Designing a minibinder against a type III effector

The surface this binder covers, on a type III effector from Candidatus Thioglobus sp., is mostly helical, with leucines and a phenylalanine lying among histidines and charged residues. Every structure and outcome here is a model's prediction, not a laboratory measurement.

Target sequence: MKFEDLIALIDDDYYHTPASFTNGEVENAADENQGSAKLFCFAAIHQLSQLEALHCFGQYYQEVLNDPKGDSHANIRNFMTYGWEGLKFESPVLDRK

Starting binder, 63 residues: QSEFEKLMKDPILRAQYKKFRILKLVKLEVAVEGLSEEEREKKIKEGELKLPDDFVEYVKKVQ

A model of the two together, with the target as the first chain:
Amino acid sequence: MKFEDLIALIDDDYYHTPASFTNGEVENAADENQGSAKLFCFAAIHQLSQLEALHCFGQYYQEVLNDPKGDSHANIRNFMTYGWEGLKFESPVLDRK
Amino acid sequence: QSEFEKLMKDPILRAQYKKFRILKLVKLEVAVEGLSEEEREKKIKEGELKLPDDFVEYVKKVQ
Repeated sequence: MKFEDLIALIDDDYYHTPASFTNGEVENAADENQGSAKLFCFAAIHQLSQLEALHCFGQYYQEVLNDPKGDSHANIRNFMTYGWEGLKFESPVLDRK
Repeated sequence: QSEFEKLMKDPILRAQYKKFRILKLVKLEVAVEGLSEEEREKKIKEGELKLPDDFVEYVKKVQ
């Protein structure tokens, strides 16, 4: 499964309103990483576990697993460390169509 | 024919089916993460992998 396939599914069903969010130690402005914002909100709506949400990142989660000491994909790496408790959104980013 | 085919006549349910397939795949990927090929085959043969219900049952649950 590819990340873009999940994003396309989300965009079919939801209106997206960009918002800033904190993920562990990562601060994301409203014009940053909104694919991750959509994914996290979608996963919360469907009550996915931390690990299930990580698999929704598709090939990008696999890249992190293949390079565990790297710096890429900071939102994935921080979500692996801090989980759902590390996520704080300024406002909701998805609204059902 | 089947209840599935009746449900696929509705464009809203067809879109929900795409979502259901992705969610089912993600849950399967979690269930097999970290397993050796041998351990995965054993769990499949023994039916120990927990999978979501089929789409018809899924639709019944959400109504």

The binder meets this surface with its second helix. Each step mutates the best design so far, called the current lead. Mutated residues always belong to the binder.

Q: Step 1. If the binder carried Lys19 to Trp, Val26 to Lys, Lys27 to Tyr and Glu29 to Tyr, would its predicted binding get stronger?

A: No, it would weaken instead. All four sit in helix 2. Lys19 and Lys27 form salt bridges with target Asp13 and Glu52 respectively, Val26 rests against target Glu52 and Cys56, and Glu29 against target His55. The variant cannot form those two bridges and has no reliable placement, but no single mutation can be blamed.

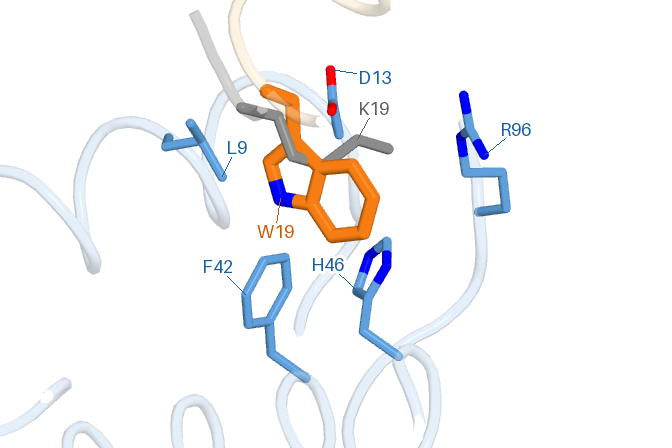
Lys19 to Trp, overlaid on the earlier pose near target Asp13, Phe42 and His46, with the old side chain gray, the new one orange and target residues blue. The close-ups each come from a single predicted structure, whose polar contacts are dashed; only those that persist from model to model count as bonds in the text.

Q: Step 2. Is the Lys43 to Arg variant predicted to bind less well than the current lead?

A: No, far better, and it becomes the lead. Neither side chain at this helix 3 position holds a contact with the target. Elsewhere, binder Ile22 picks up target Leu6 and binder Leu25 leaves target Met1, but these shifts do not explain so large a gain.

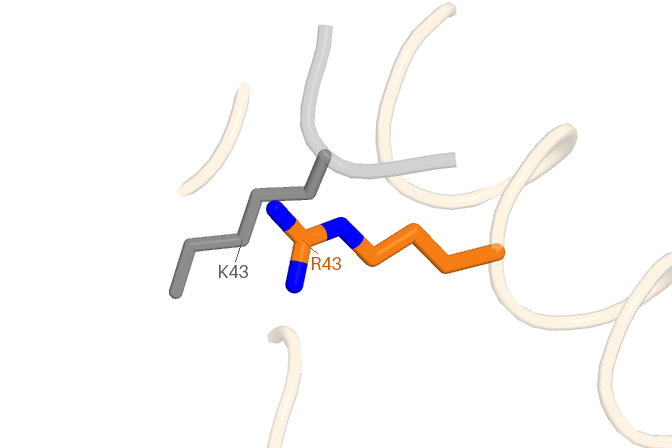
Lys43 to Arg, with the old binder overlaid on the new pose and no target residue close enough to draw.

Q: Step 3. How would you categorise Leu23 to His with Glu29 to Thr: affinity-enhancing, affinity-reducing or affinity-neutral?

A: Strongly affinity-reducing, in the prediction. Leu23 nestles against target Phe42, His46 and Leu48, while Glu29 leans on target His55. The variant finds no dependable pose. Polar histidine probably suits that largely hydrophobic patch poorly, though Thr29 may contribute.

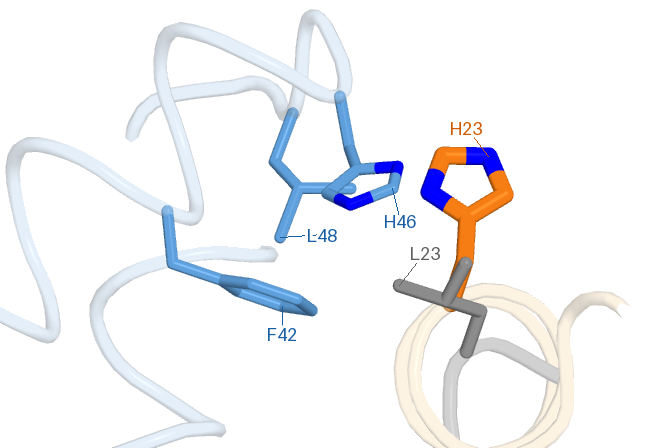
Leu23 to His beside target Phe42, His46 and Leu48.

Q: Step 4. Is Glu29 to Gly with Val30 to Glu an upgrade?

A: No, a large predicted downgrade. Both original residues touch target His55, and Val30 also meets target Leu51 and Glu52. The variant cannot be placed with confidence. Glycine may loosen the helix, and the new glutamate may repel target Glu52.

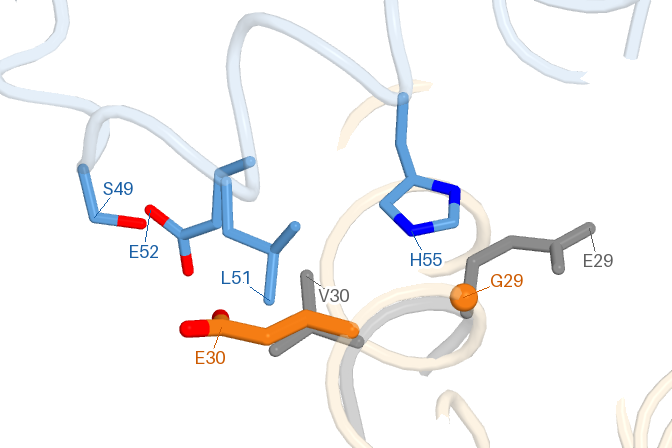
Val30 to Glu and Glu29 to Gly near target Leu51, Glu52 and His55.

Q: Step 5. Is Glu33 to Ile something I'd regret ordering, binding-wise?

A: Not really; predicted binding is about unchanged, and the lead stays. Glu33, in the loop after helix 2, lies against target Leu51 and hydrogen-bonds to target His55. Isoleucine only grazes them, while binder Lys19 gains a salt bridge to target Asp13. The loop contacts may be worth little, or the bridge may offset their loss.

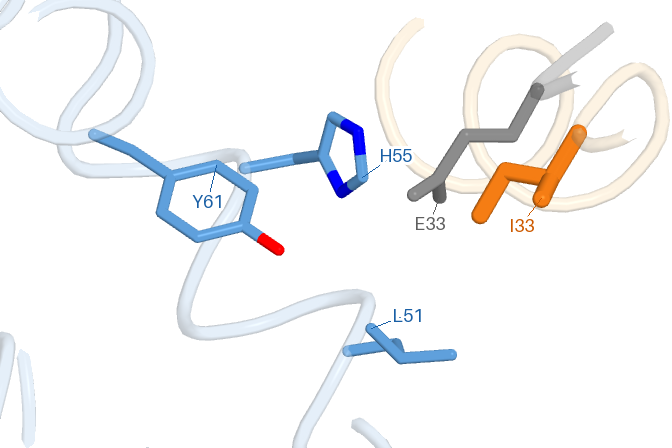
Glu33 to Ile near target Leu51, His55 and Tyr61.

Q: Step 6. If the binder carried Val30 to Tyr, would its binding get stronger?

A: No, it is predicted to weaken greatly. Valine fits against target Leu51, Glu52 and His55, whereas the tyrosine variant has no convincing pose. The aromatic ring is probably too large for the space.

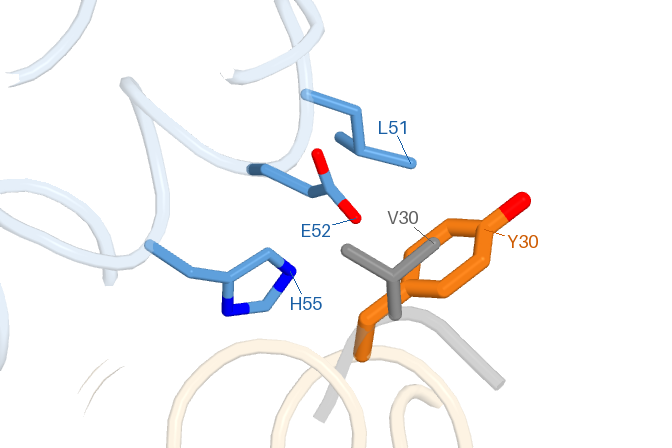
Val30 to Tyr beside target Leu51, Glu52 and His55.

Q: Step 7. Does the Val30 to Glu variant bind less well than the current lead?

A: Yes, far less well in the model. No trustworthy pose remains, plausibly because a negative charge replaces a nonpolar group beside target Leu51 and Glu52. This mutation alone could account for step 4, leaving the effect of Gly29 unknown.

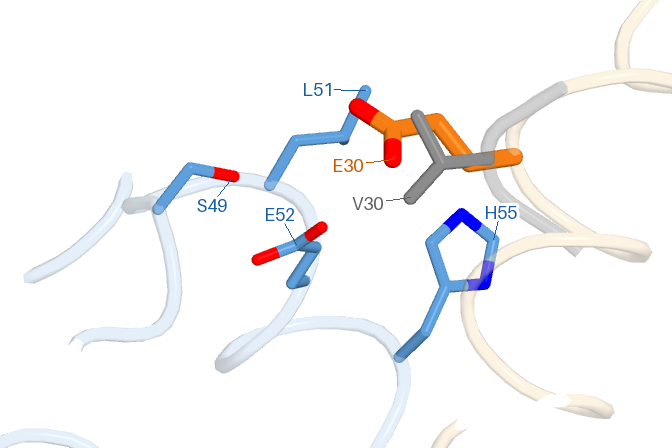
Val30 to Glu among target Ser49, Leu51, Glu52 and His55.

Q: Step 8. Is Lys18 to Arg with Gly34 to Asn affinity-enhancing, affinity-reducing or affinity-neutral?

A: Affinity-enhancing, as computed, and both mutations join the lead. Lys18 in helix 2 only brushes target Leu9; arginine settles against it and forms a salt bridge with target Asp12. Loop position 34 has no lasting contact before or after. Arginine's reach and broad charged tip are the likelier cause, though neither mutation is tested alone.

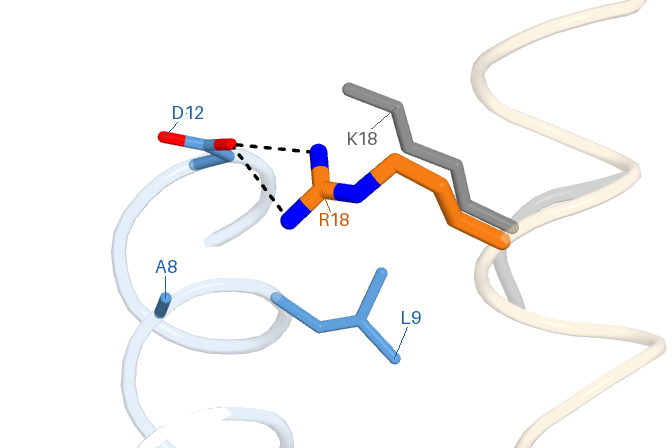
Lys18 to Arg near target Ala8, Leu9 and Asp12.

Q: Step 9. Is Leu23 to Gln with Glu29 to Gln an upgrade?

A: No, the model predicts a severe downgrade. Leu23 covers target Phe42, His46 and Leu48, and Glu29 now hydrogen-bonds to target His55; the variant's placement is uncertain. Glutamine could still hydrogen-bond at position 29, so losing the hydrophobic leucine is the stronger suspect.

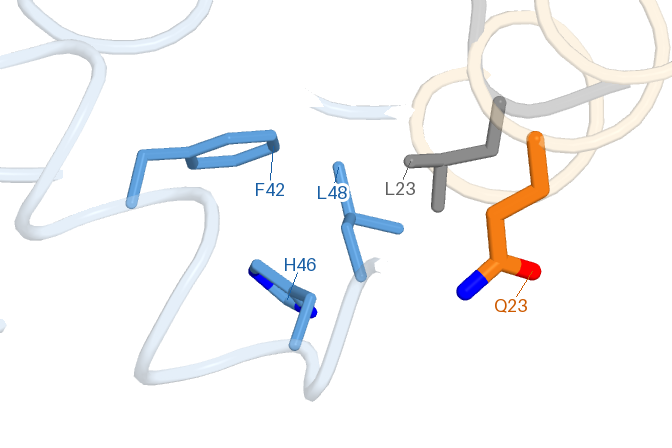
Leu23 to Gln beside target Phe42, His46 and Leu48.

Q: Step 10. Would I regret ordering Lys6 to Glu, Ile12 to Lys, Gln16 to Asp and Lys19 to Ile together?

A: No, predicted binding improves, and all four carry forward. Lys19 touches target Leu9 and His46 but holds its positive charge near target Arg96. Isoleucine removes that charge and lies against target Tyr14 and Phe42. One helical turn away, Asp16 forms a salt bridge with target Arg96, where glutamine had no steady contact. Positions 6, in helix 1, and 12, in helix 2, stay off the interface.

Binder Arg18 also switches from target Asp12 to Asp13, binder Ile22 and Val26 reach target Met1, and binder Glu29 and Glu33 lose some packing. Better charge matching around target Arg96 is a plausible reason for the gain.

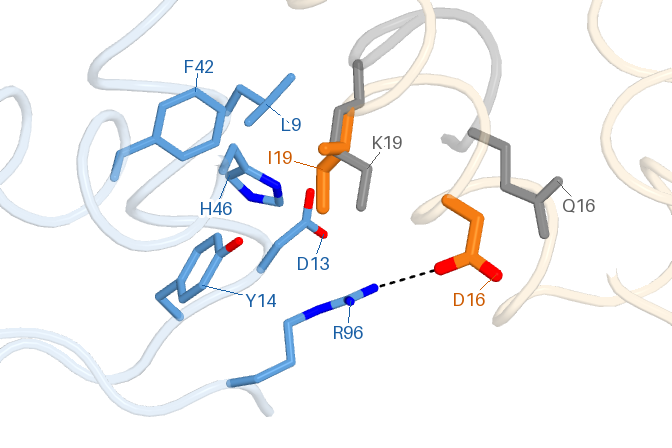
Lys19 to Ile and Gln16 to Asp near target Tyr14, Phe42 and Arg96.

Q: Step 11. If the binder carried Asp10 to Asn and Val62 to Thr, would its binding get stronger?

A: No, modelled binding stays about the same, and the lead is unchanged. Neither loop position 10 nor helix 3 position 62 engages the target in either version. Binder Glu33 loses its hydrogen bond to target His55 at no evident cost.

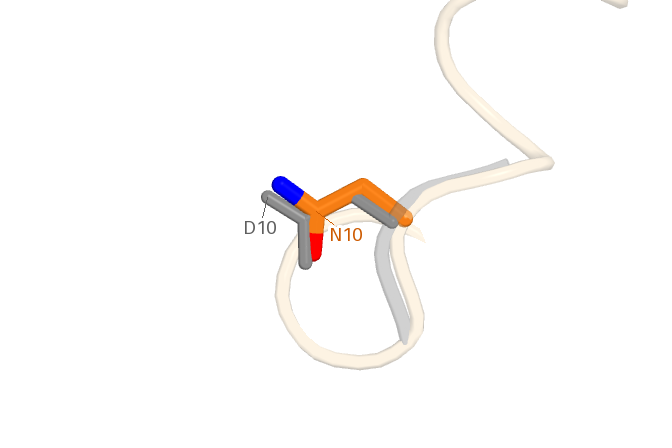
Asp10 to Asn, with no target residue close enough to draw.

Q: Step 12. Does the Glu33 to Ala variant bind less well than the current lead?

A: No, it is expected to bind about as well, and the lead keeps glutamate. Alanine gives up the hydrogen bond to target His55 and scarcely reaches that residue. Together with step 5, this suggests the bond adds little.

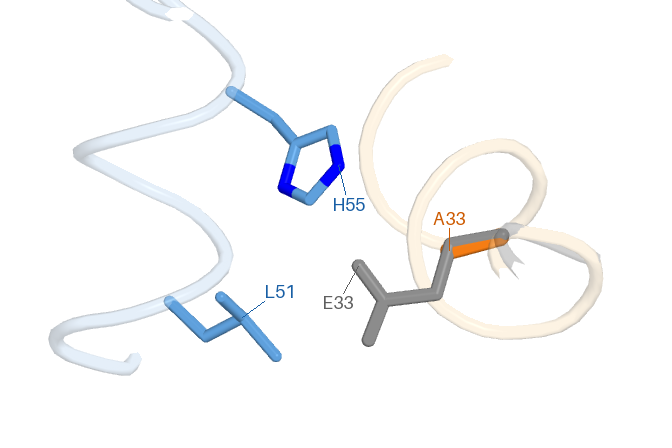
Glu33 to Ala near target Leu51 and His55.

Q: Step 13. How would you categorise Leu23 to Asn, Val26 to Lys, Val30 to Thr and Glu33 to His: affinity-enhancing, affinity-reducing or affinity-neutral?

A: Sharply affinity-reducing, by prediction. The binder adopts a different pose. Position 23 leaves target Phe42, His46 and Leu48 and merely skims target Leu9. Position 26 abandons target Met1, Glu52, His55 and Cys56 for salt bridges with target Asp12 and Asp13, while positions 30 and 33 lose their contacts. The new bridges apparently cannot replace the lost nonpolar packing.

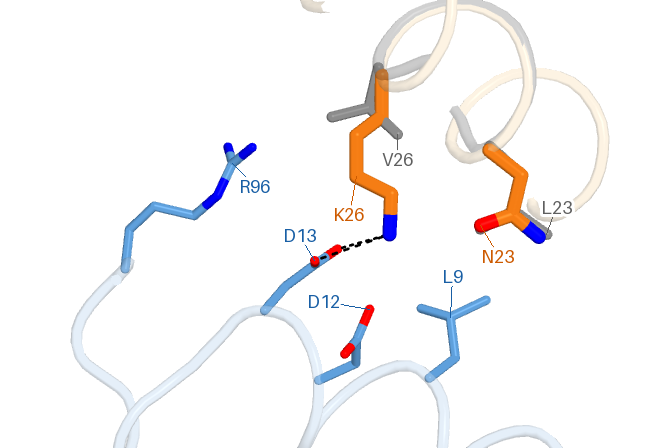
Val26 to Lys and Leu23 to Asn, with the old binder overlaid on the new pose near target Leu9, Asp12 and Asp13.

Q: Step 14. Is Ala15 to Val with Leu23 to Ala an upgrade?

A: No, a steep downgrade in predicted binding. Ala15 lightly touches target Asp13 and Arg96, while Leu23 fills the patch around target Phe42. The variant has no reliable pose. Alanine is probably too short to replace leucine, although crowding by Val15 is also possible.

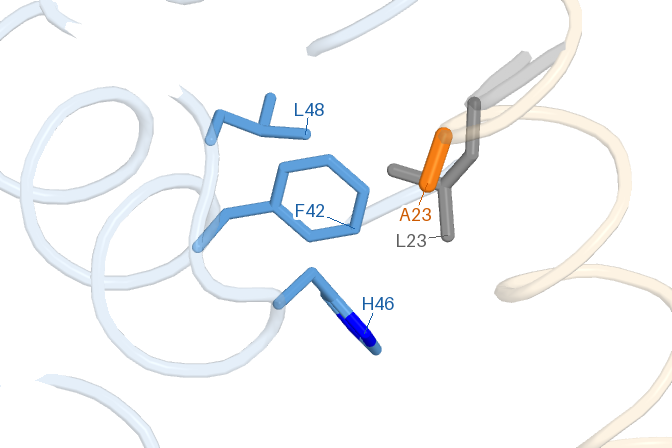
Leu23 to Ala beside target Phe42, His46 and Leu48.

Q: Step 15. Is Ile19 to Lys something I'd regret ordering?

A: Probably; predicted binding gets worse, so Ile19 stays. Lysine keeps contact with target Phe42, trades target Tyr14 for His46 and returns a positive charge near target Arg96. Binder Asp16 loses its salt bridge, binder Arg18 swings back to target Asp12, and binder Ile22 leaves target Met1. This reversal isolates one mutation from step 10 and shows that Ile19 contributes, perhaps through both packing and charge.

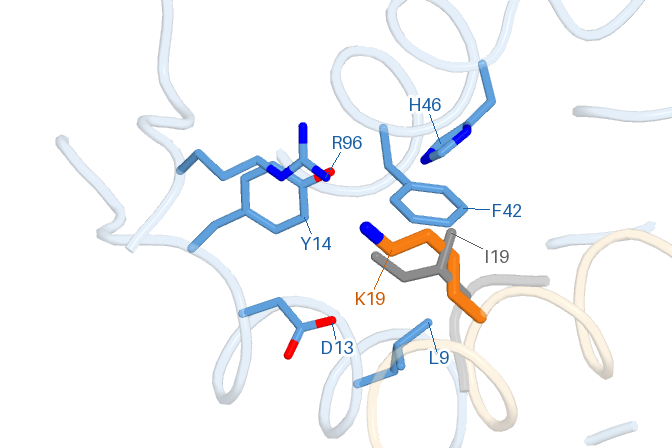
Ile19 to Lys near target Tyr14, Phe42, His46 and Arg96.

Q: Step 16. If the binder carried Asp16 to Met and Val30 to Glu, would its binding get stronger?

A: No, computed binding weakens drastically. Methionine cannot keep the salt bridge with target Arg96, glutamate again replaces the valine facing target Glu52, and no credible pose emerges. Since Val30 to Glu is damaging alone, this says little about Met16.

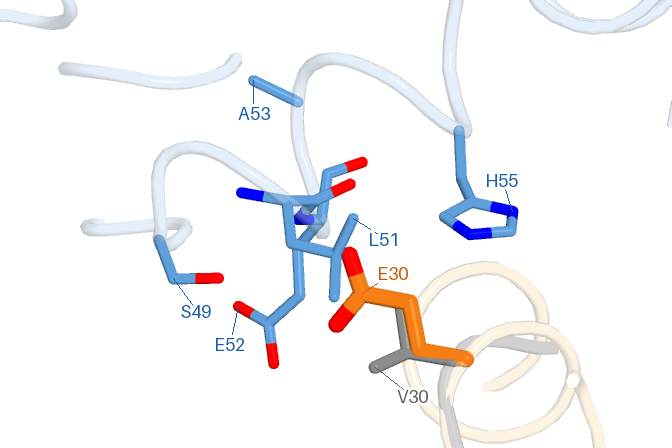
Val30 to Glu, overlaid on the earlier pose near target Leu51, Glu52 and His55.

The best design overall comes from step 10 and is predicted to bind far better than the start. It carries Lys6 to Glu, Ile12 to Lys, Gln16 to Asp, Lys18 to Arg, Lys19 to Ile, Gly34 to Asn and Lys43 to Arg.

Final binder: QSEFEELMKDPKLRADYRIFRILKLVKLEVAVENLSEEEREKRIKEGELKLPDDFVEYVKKVQ

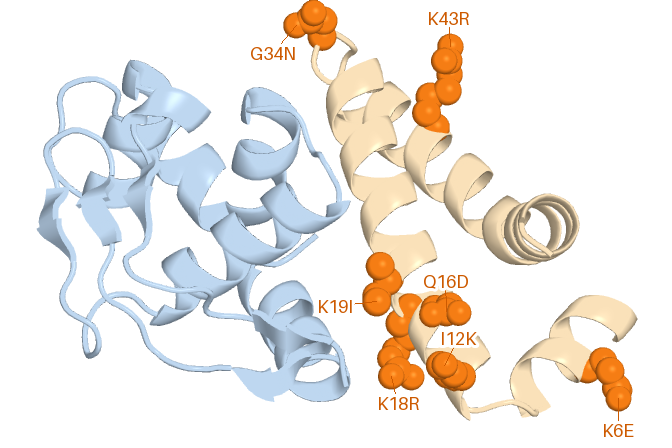
The final complex, with the target pale blue, the binder pale orange and side chains that differ from the start as orange spheres.

For this target, the predictions favor a nonpolar stripe along binder helix 2: Ile19 on target Tyr14 and Phe42, Ile22 on target Met1, Leu9 and Phe42, Leu23 on target Phe42, His46 and Leu48, and compact Val26 and Val30 beside target Glu52 and His55. Complementary charges flank it, with binder Asp16, Arg18 and Lys27 pairing with target Arg96, Asp13 and Glu52 respectively, though none is tested alone. Binder position 33 is tolerant, and Arg43 is favored for reasons the contacts leave unclear.

The predictions most clearly disfavor lysine at binder position 19 and a bulky or acidic residue at 30. They also argue against polar or small replacements for Leu23 and against lysine at 26, although that evidence comes only from combined mutations.